Researcher: The target is a putative aminoglycoside phosphotransferase from Pseudomonadota.

Target sequence: MVTTSSRQHRTSPKSVPGLDLVRLQAYLMRHRIVLNPSAAPEKFAAGYGNMNFLLQTEGGPLVLRRPPPGPVPPGANDMAREYRILSSLHPVMPLVPKAALFCDDLSVVGAPFLVMEYRPGLVIGETIPSDTVKSWRAVEQIGTALGRRIIHVLSDLHAVDAEACGLGTLGRPDGFVERTQRGWSKRARLAWDNAPEDLTALLDWLEAHAPETSRAPTLIHNDFKLDNIILDPDTLEPRTLIDWDMGTLGDPLYDLAVLLSYWTEAGDPDAMHQLRQMPTACHGFPTREEAATLYAKASGRRLTDFTYFRVLATLRLAVVFQQLYRRYESGGTDDPDFARFDDLSRGLLSFGLQVARGDFY

Starting minibinder: MTEEEFQKYFDELFEKYGLTTDRDKSFSKFMEMVRYFKKGQIDEDQFEDAAYNYFTQWGKIEYWNFAKELVKLYKEKQ

The two are predicted to dock like this:
């Protein structure tokens, strides 16, 4: 969810906890993958969930992905489900990394894991790199290109025939919106010791405006944003769409609303500027309304009840940051940036009410 | 109902749908979900999602139908 904001970045830990390289190499060799013995695996700089390791092999680099250490509740960090999504989707959407294998033998690394192809390139987060700005004629042209291209990637994803590619039996698509609202409402009530007035108002608004009908489900990413797209560093064309651990069959308008929940505009309240997730306040990027219009045109979809989805996705984001704050408050991390997340989450609740009233798209 | 008594219903349903994966492992995984749910560590929606996700990982409709009936069966026997 919250990830690094720049080029795809790797850190090489001096030790590799949770990887017994002797057992891993033996397992991978049985599957015709030979680790380079002179190159230790390198852990990628992670967000707040699964761990990713760059493996140097005789056949080239691969990525090993596993859950964080410790007990993982059923359904969380599901490597088998992610493997199925990658395997089924890659043949029809080449931006999705090709999965190489899935292993649920805990004796190998202490957890289930998957291995997939490594895809190099540029990741753009909070800021557009200065080298990129220098090689283009104007930053406005970068914003226009990225805004259009990320919308088209999302439209293409929602156009995939999930049944035809073997994902028709993914998850529980019936009742997706209702369960999503119920789940975020429950998590929201638990995230604050004393519910802010803005939270109560936002939850009441969502209950009052829940859509009466559902649309046909599509494959959704469920955390679609720019830093989950690896770009060609010269052309900025999308090369890869990553982080499928939240992927499911659901409502495509929720997926668009999740993207727009990260989409800061220059005229937004301070809370949106404190997200620091996407560079969309830069000149040239479409506004959220322009991005939604581009999506509707590209996909042919009507944006029925879209304000509801915008508010729901904004609530989601507020809750996520509050949960991160509670982790910091309890001593689960020393990162001082987490200290600001309480103010951020409260500001996002207020922004959600402004979206509900029509003050912002 | 005891876990051993429920296993009989699980096994019958598993065979009814002609499933070919490891039955004992599948039962063990399902009972892990049940234990988390009974302890309040996951809620009803999370419990059902976990069951569907686990049993549908192979992409076949009979597993999806099995997961649906399994969740219903478990709730009926409570």
């Amino acid at each position: 969810m919250v990830t690094t904001s720049s080029r795809q970045h790797r850190t090489s830990p001096k030790s590799v906890p949770g990887l017994d390289l002797v057992r891993l190499q033996a397992y991978l060799m049985r599957h015709r993958i030979v680790l380079n013995p002179s190159a230790a695996p390198e852990k990628f700089a992670a967000g707040y969930g699964n761990m990713n390791f760059l493996l140097q092999t005789e056949g080239g680099p691969l990525v090993l992905r596993r859950p964080p250490p410790g007990p993982v509740p059923p359904g969380a960090n599901d490597m088998a489900r992610e493997y199925r999504i990658l395997s089924s989707l890659h043949p029809v959407m080449p931006l999705v990394p090709k999965a190489a294998l899935f292993c649920d033998d805990l004796s190998v690394v202490g957890a289930p894991f998957l291995v997939m192809e490594y895809r190099p390139g540029l990741v753009i987060g909070e800021t557009i790199p200065s080298d990129t700005v220098k090689s283009w004629r104007a930053v406005e042209q970068i914003g226009t290109a990225l805004g259009r291209r990320i919308i088209h990637v999302l439209s293409d994803l929602h156009a995939v025939d999930a049944e035809a590619c073997g994902l028709g039996t993914l998850g529980r698509p019936d009742g997706f919106v209702e369960r999503t609202q119920r789940g975020w409402s429950k998590r929201a009530r638990l995230a604050w010791d004393n519910a802010p007035e803005d939270l109560t108002a936002l939850l009441d608004w969502l209950e009052a405006h829940a859509p009466e009908t559902s649309r046909a489900p599509t494959l959704i990413h469920n955390d679609f944003k720019l830093d989950n797209i690896i770009l060609d560093p010269d052309t900025l064309e999308p090369r890869t769409l990553i982080d499928w651990d939240m992927g499911t069959l659901g409502d495509p308008l929720y997926d668009l609303a999740v993207l727009l929940s990260y989409w800061t505009e220059a005229g937004d309240p301070d809370a949106m500027h404190q997200l620091r997730q996407m560079p969309t306040a830069c000149h040239g990027f479409p506004t959220r309304e322009e991005a939604a219009t581009l999506y509707a045109k590209a996909s042919g979809r009507r944006l029925t009840d879209f304000t509801y989805f915008r508010v729901l996705a904004t609530l989601r984001l507020a809750v996520v940051f509050q949960q991160l704050y509670r982790r910091y408050e309890s001593g689960g991390t020393d990162d001082p940036d987490f200290a600001r997340f309480d103010d951020l989450s409260r500001g996002l609740l207020s922004f959600g009410l402004q979206v509900a009233r029509g003050d912002f798209y | 109902m005891t876990e051993e008594e429920f296993q009989k219903y699980f096994d019958e349903l598993f065979e009814k749908y002609g499933l070919t994966t490891d039955r004992d492992k599948s039962f063990s995984k399902f009972m892990e979900m049940v234990r988390y749910f009974k302890k309040g560590q996951i809620d009803e929606d999370q419990f059902e999602d976990a069951a569907y996700n686990y049993f549908t990982q192979w992409g076949k409709i009979e597993y999806w139908n099995f997961a649906k009936e399994l969740v219903k069966l478990y709730k009926e026997k409570q």

Modeller: All the structures and binding outcomes here are computed, not measured.

Researcher: Is the first step, Q57E, W64Y and K75F on the binder, harmful or helpful?

Modeller: Harmful, by prediction, so the start remains the running best. Q57 grazes the target's A80 and R84, while E57 puts a negative charge near its D78, probably causing repulsion. Y64 still rests on target T169 but lacks tryptophan's hydrogen bond to the G171 backbone. Position 75 makes no lasting contact.

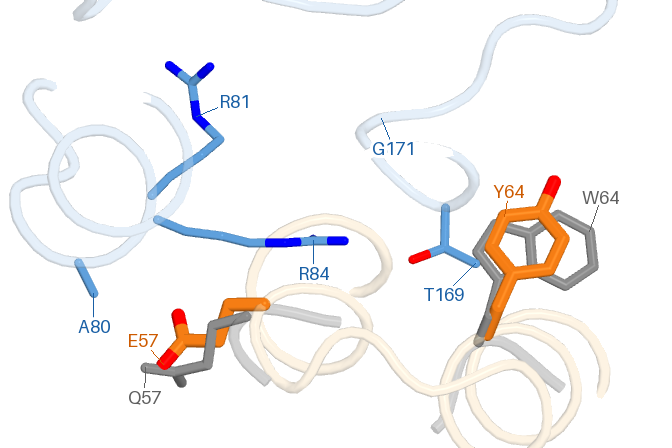
W64Y and Q57E near A80, R81, R84, T169 and G171, with old side chains gray, new ones orange and target residues blue. Only one of the repeated predictions is pictured each time, with dashes for its possible hydrogen bonds; the description keeps to bonds found in a majority of the models.

Researcher: How is the Y52H, T56V, K60R variant going to bind?

Modeller: Worse than the running best, as modelled. T56, in helix 3, hydrogen-bonds through its backbone to target R84 and also bonds to the T169 backbone. Valine, similar in shape but without a hydroxyl, only leans on T169. Those losses may contribute. H52 stays against target R172, and R60 loses lysine's faint touch on T169.

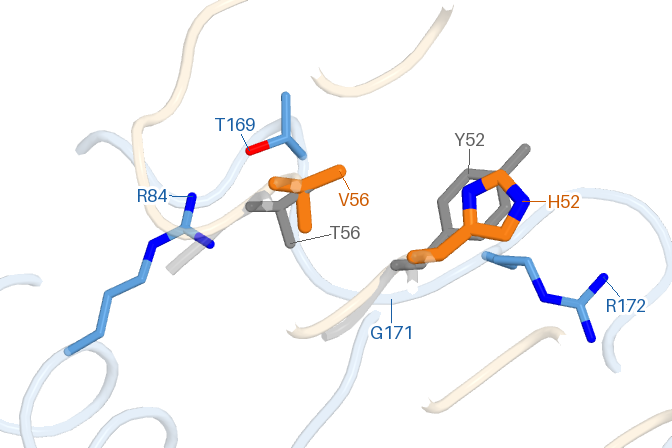
T56V and Y52H with target R84, T169, G171 and R172.

Researcher: Q57R, K60Q and W64Y: good idea or bad idea?

Modeller: Bad idea; predicted binding drops. R57 gains a salt bridge to target D78, Y64 shifts from target T169 and G171 to R172, and Q60 sits free. Binder T56 loses its bond to R84, but these mixed changes don't clearly explain the drop.

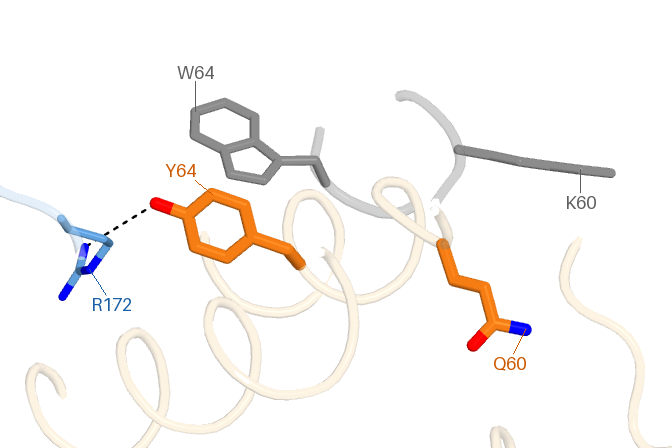
W64Y and K60Q with target R172, the old binder overlaid on the new pose.

Researcher: What's the binding outcome of D45Q, D49W and T56Y?

Modeller: A large predicted reduction, with no reliable placement of the binder. In the running best, D45 and D49 on helix 3 form salt bridges with target R182 and R172. Neutralizing both plausibly removes important attraction, though T56Y's share can't be separated.

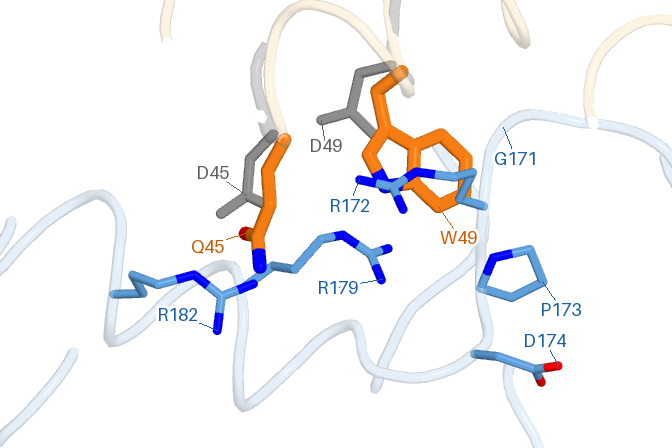
D49W and D45Q overlaid on the earlier pose, near target R172, R179 and R182.

Researcher: What happens if we go with D45E, G59L and W64M?

Modeller: Predicted binding gets far weaker, and the pose is uncertain. Glutamate keeps the charge but may be too long for D45's place by target R179 and R182. G59 bonds through its backbone to target T169, in a loop that may need glycine's flexibility. Methionine can't reproduce W64's hydrogen bond.

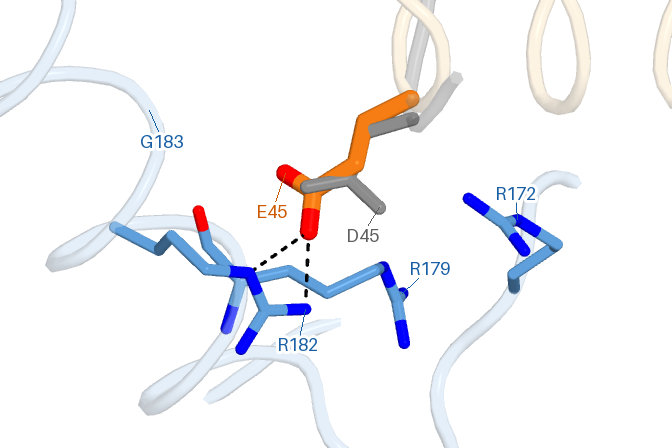
D45E among target R172, R179, R182 and G183.

Researcher: Are R23I, Q41E and Q46E harmful or helpful?

Modeller: Neither; the prediction is roughly neutral, and the running best stays. None of the original residues holds a steady contact. E46 adds a salt bridge to target R187 with no net benefit for the trio, perhaps because water competes for exposed charges.

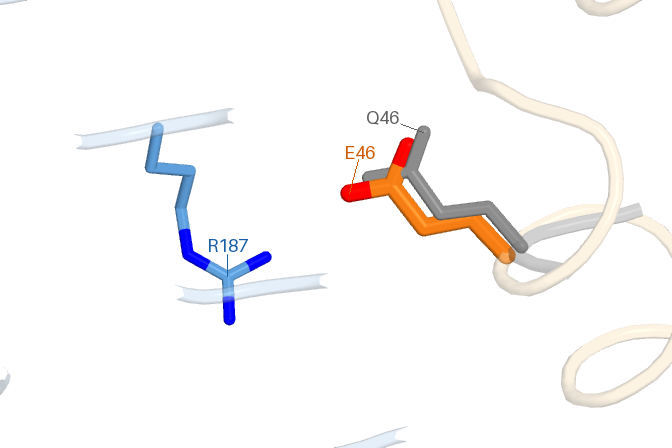
Q46E beside target R187.

Researcher: How will the E32Q, M33D, Q57E variant bind by comparison?

Modeller: Far worse, in the model. M33, in helix 2, lies against target P74. Aspartate stays there, but a charge is a poor partner for proline's nonpolar ring. E57 again approaches the target's negative D78, and Q32 loses a marginal touch on P74. Either mismatch could contribute.

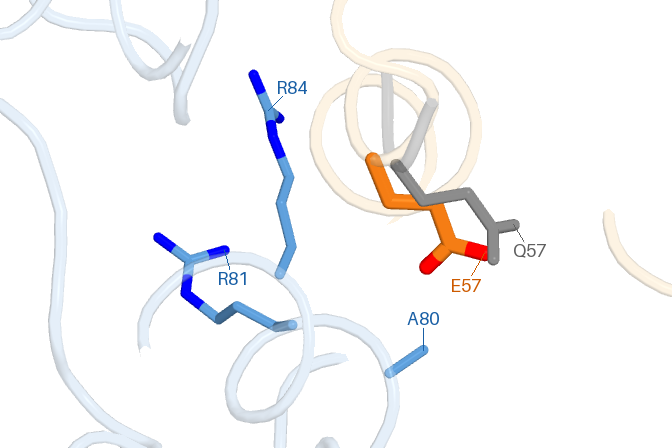
Q57E near target A80, R81 and R84.

Researcher: E48Y, T56H and W64L: good or bad for binding?

Modeller: Bad; expected binding falls steeply, leaving no trustworthy pose. The edits remove E48's charge, which pairs with target R172, and replace residues that bond to the target backbone at T169 and G171. Disturbing several holds on one loop may be too much.

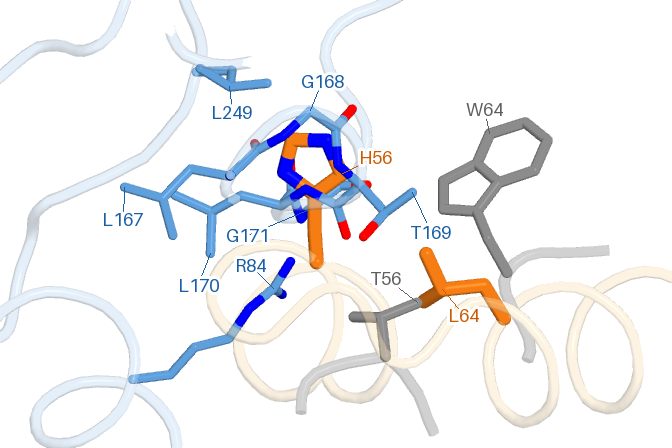
T56H and W64L overlaid on the earlier pose, near target R84, T169 and G171.

Researcher: What's the outcome of Y36V, D45Y and G59Y?

Modeller: A large reduction in predicted binding, with the new contacts unclear. Y36 covers target P73 and P74, and valine offers less surface. The new tyrosines remove D45's charge beside target R182 and G59's flexibility, so there are several plausible causes.

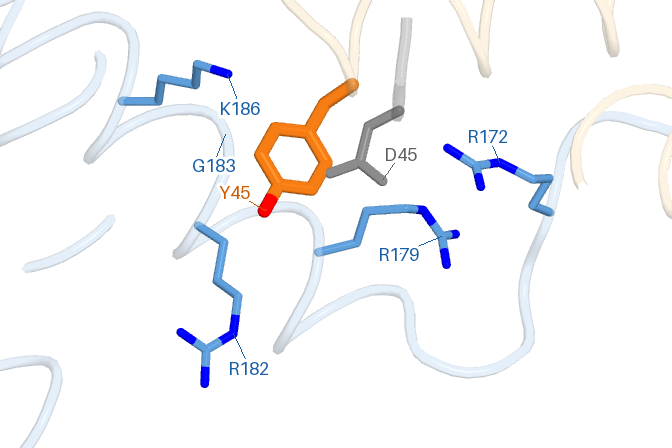
D45Y among target R172, R179, R182 and K186.

Researcher: What happens with W58H, I61K and W64Q?

Modeller: Predicted binding improves, and this becomes the running best. In helix 4, Q64 keeps tryptophan's contact with target T169 without its bond to G171, so that bond appears dispensable. K61 brushes target E163 where isoleucine brushed T169, and position 58 has no stable contact. Polar residues may suit these sites, but the contacts don't explain the gain.

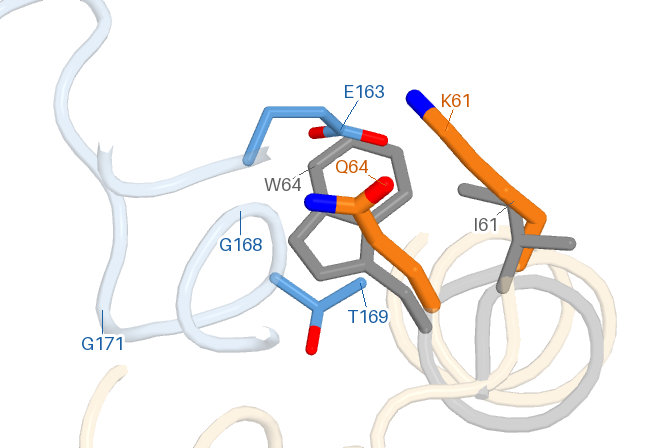
W64Q and I61K with target E163, G168, T169 and G171.

Researcher: On that design, are Q46E, Q57R and V71L harmful or helpful?

Modeller: Helpful, by prediction, and all three join the running best. E46 only skims target R187, as glutamine did, R57 skims R84, and position 71 stays out of contact. Elsewhere, binder Y52 gains hydrogen bonds to the target backbone at T169 and G171, while binder T56 loses its bond to T169 and K25 its bridge to target D104. The benefit may be indirect, and no single edit can claim it.

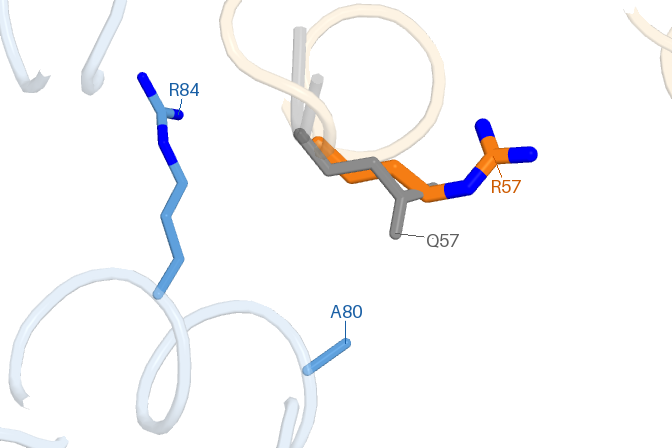
Q57R near target A80 and R84.

Researcher: How is the Y36M, E46K, Y52K variant going to bind, compared with the running best?

Modeller: Far worse, as computed, with no dependable pose. Y52 lies against target G171 and R172 while bonding to that loop's backbone. Lysine lacks its ring and hydroxyl, and would bring positive charge toward R172, as K46 would toward target R187. M36 also gives up an aromatic ring at target P74.

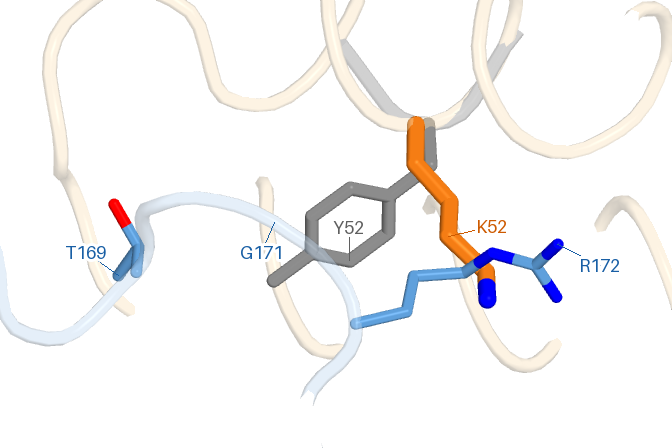
Y52K overlaid on the earlier pose, with target T169, G171 and R172.

Researcher: M33I, A50Y and T56Y: good idea or bad?

Modeller: Bad idea; modelled binding drops despite added contacts. I33 stays on target P74, Y50 extends from P74 to G75, and Y56 spreads over target R84, T169 and L170. But binder D45 and Y52 lose hydrogen bonds to target R172 and G171, respectively. The extra bulk may unsettle helix 3.

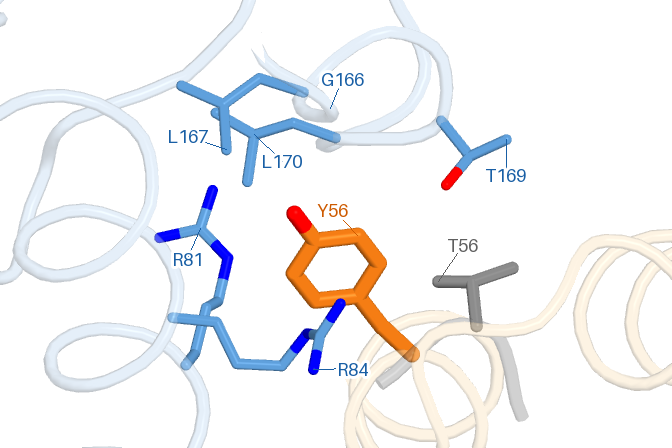
T56Y among target R81, R84, T169 and L170.

Researcher: What's the binding outcome of D43E, D45E and D49E?

Modeller: A large predicted reduction, although every charge is preserved. D43 bridges to target K186, whereas E43 loses contact. E45 takes up K186, abandoning aspartate's contacts with target R172, R179 and R182. E49 keeps the bridge to R172. Side-chain length seems to matter in this acidic cluster.

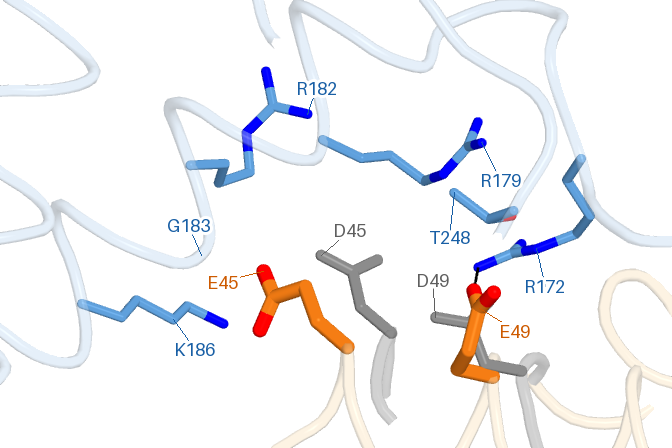
D45E and D49E with target R172, R179, R182 and K186.

Researcher: What happens if we go with D45A, A50L and Y52G?

Modeller: Predicted binding gets much weaker, and the binder shifts. A45 still touches target R179 but can't bridge to R182, and G52 has no side chain to grip the target loop. L50 leaves target P74 for P73, G75 and A76. Even the binder's unedited D43 and D49 lose their salt bridges, probably through the shift.

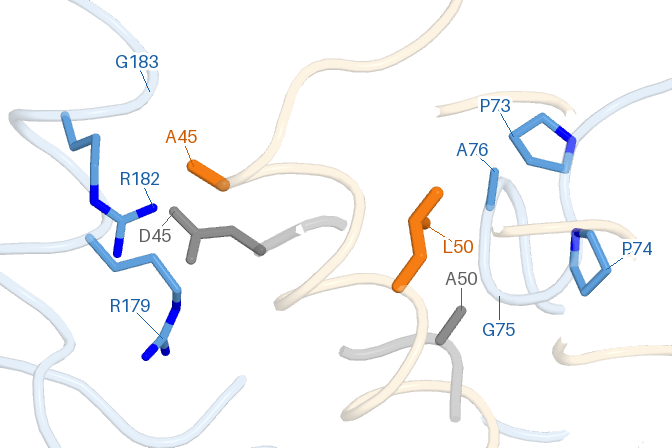
D45A and A50L with target P73, P74, G75, A76, R179 and R182.

Researcher: Are E46Q, Q64Y and K75F harmful or helpful?

Modeller: Very harmful, in the prediction. Positions 46 and 75 keep their minimal or absent contact. Y64 trades target T169 for R172, and binder D45 loses its backbone bond to that arginine. Tyrosine at 64 fares poorly in three different combinations, which makes it suspect, though the contacts hardly explain so large a fall.

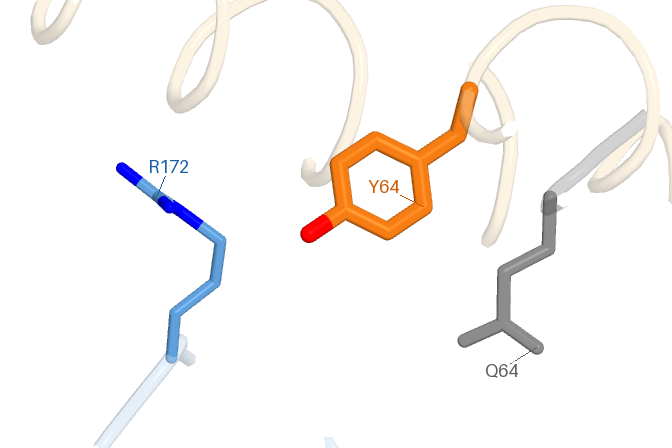
Q64Y with target R172, the old binder overlaid on the new pose.

Researcher: How will the E46W, E48K, D49G variant bind, relative to the running best?

Modeller: Far worse, as modelled. E48 and D49 both form salt bridges with target R172, and their replacements scarcely reach it. W46 gains a bond to the target's P74 backbone and contact with A76, while binder A50 leaves P74. Those gains apparently can't offset the losses.

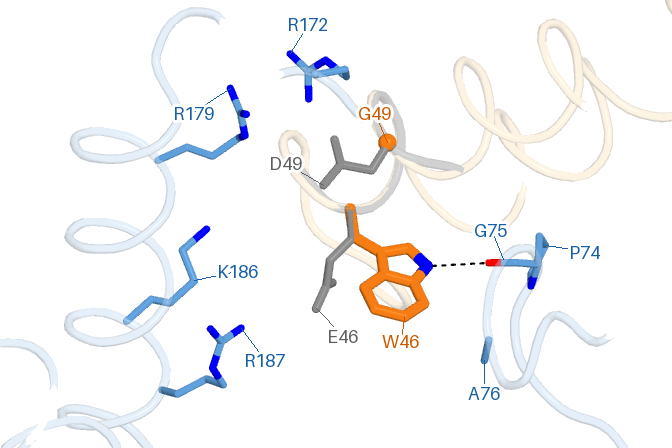
E46W and D49G with target P74, A76, R172 and R187.

Researcher: Which design is best overall?

Modeller: The one carrying Q46E, Q57R, W58H, I61K, W64Q and V71L. It is predicted to bind far better than the start, with a confidently modelled interface.

Final sequence: MTEEEFQKYFDELFEKYGLTTDRDKSFSKFMEMVRYFKKGQIDEDEFEDAAYNYFTRHGKKEYQNFAKELLKLYKEKQ

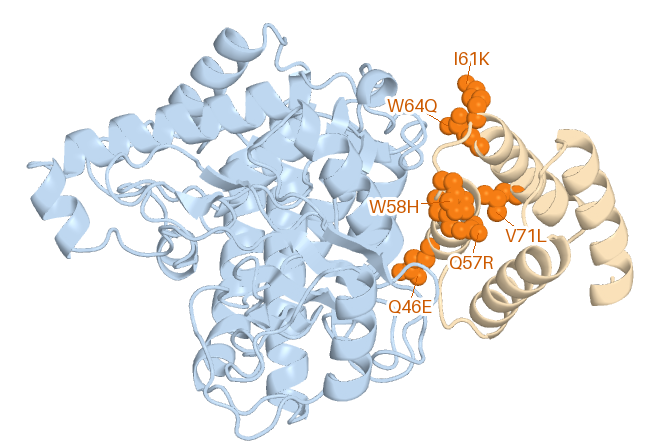
The final complex, with the target pale blue, the binder pale orange and side chains that differ from the start as orange spheres.

Researcher: What does this target want from a binder?

Modeller: The predictions favor acids facing its basic residues: short aspartates at binder positions 43 and 45 for target K186 and R182, and E48 and D49 for R172. They favor nonpolar surface around target P74, supplied by M33, Y36 and a small A50. Binder Y52 offers a ring and hydroxyl to the target's T169–R172 loop, N53 and T56 meet target R81 and R84, and a polar Q64 rests on T169.

They disfavor removing or lengthening those acids as a group, a negative charge at 33 or 57, added bulk at 50, 56 or 59, replacing Y52, and tyrosine at 64. Because every step combines edits, each preference for a single position remains an inference.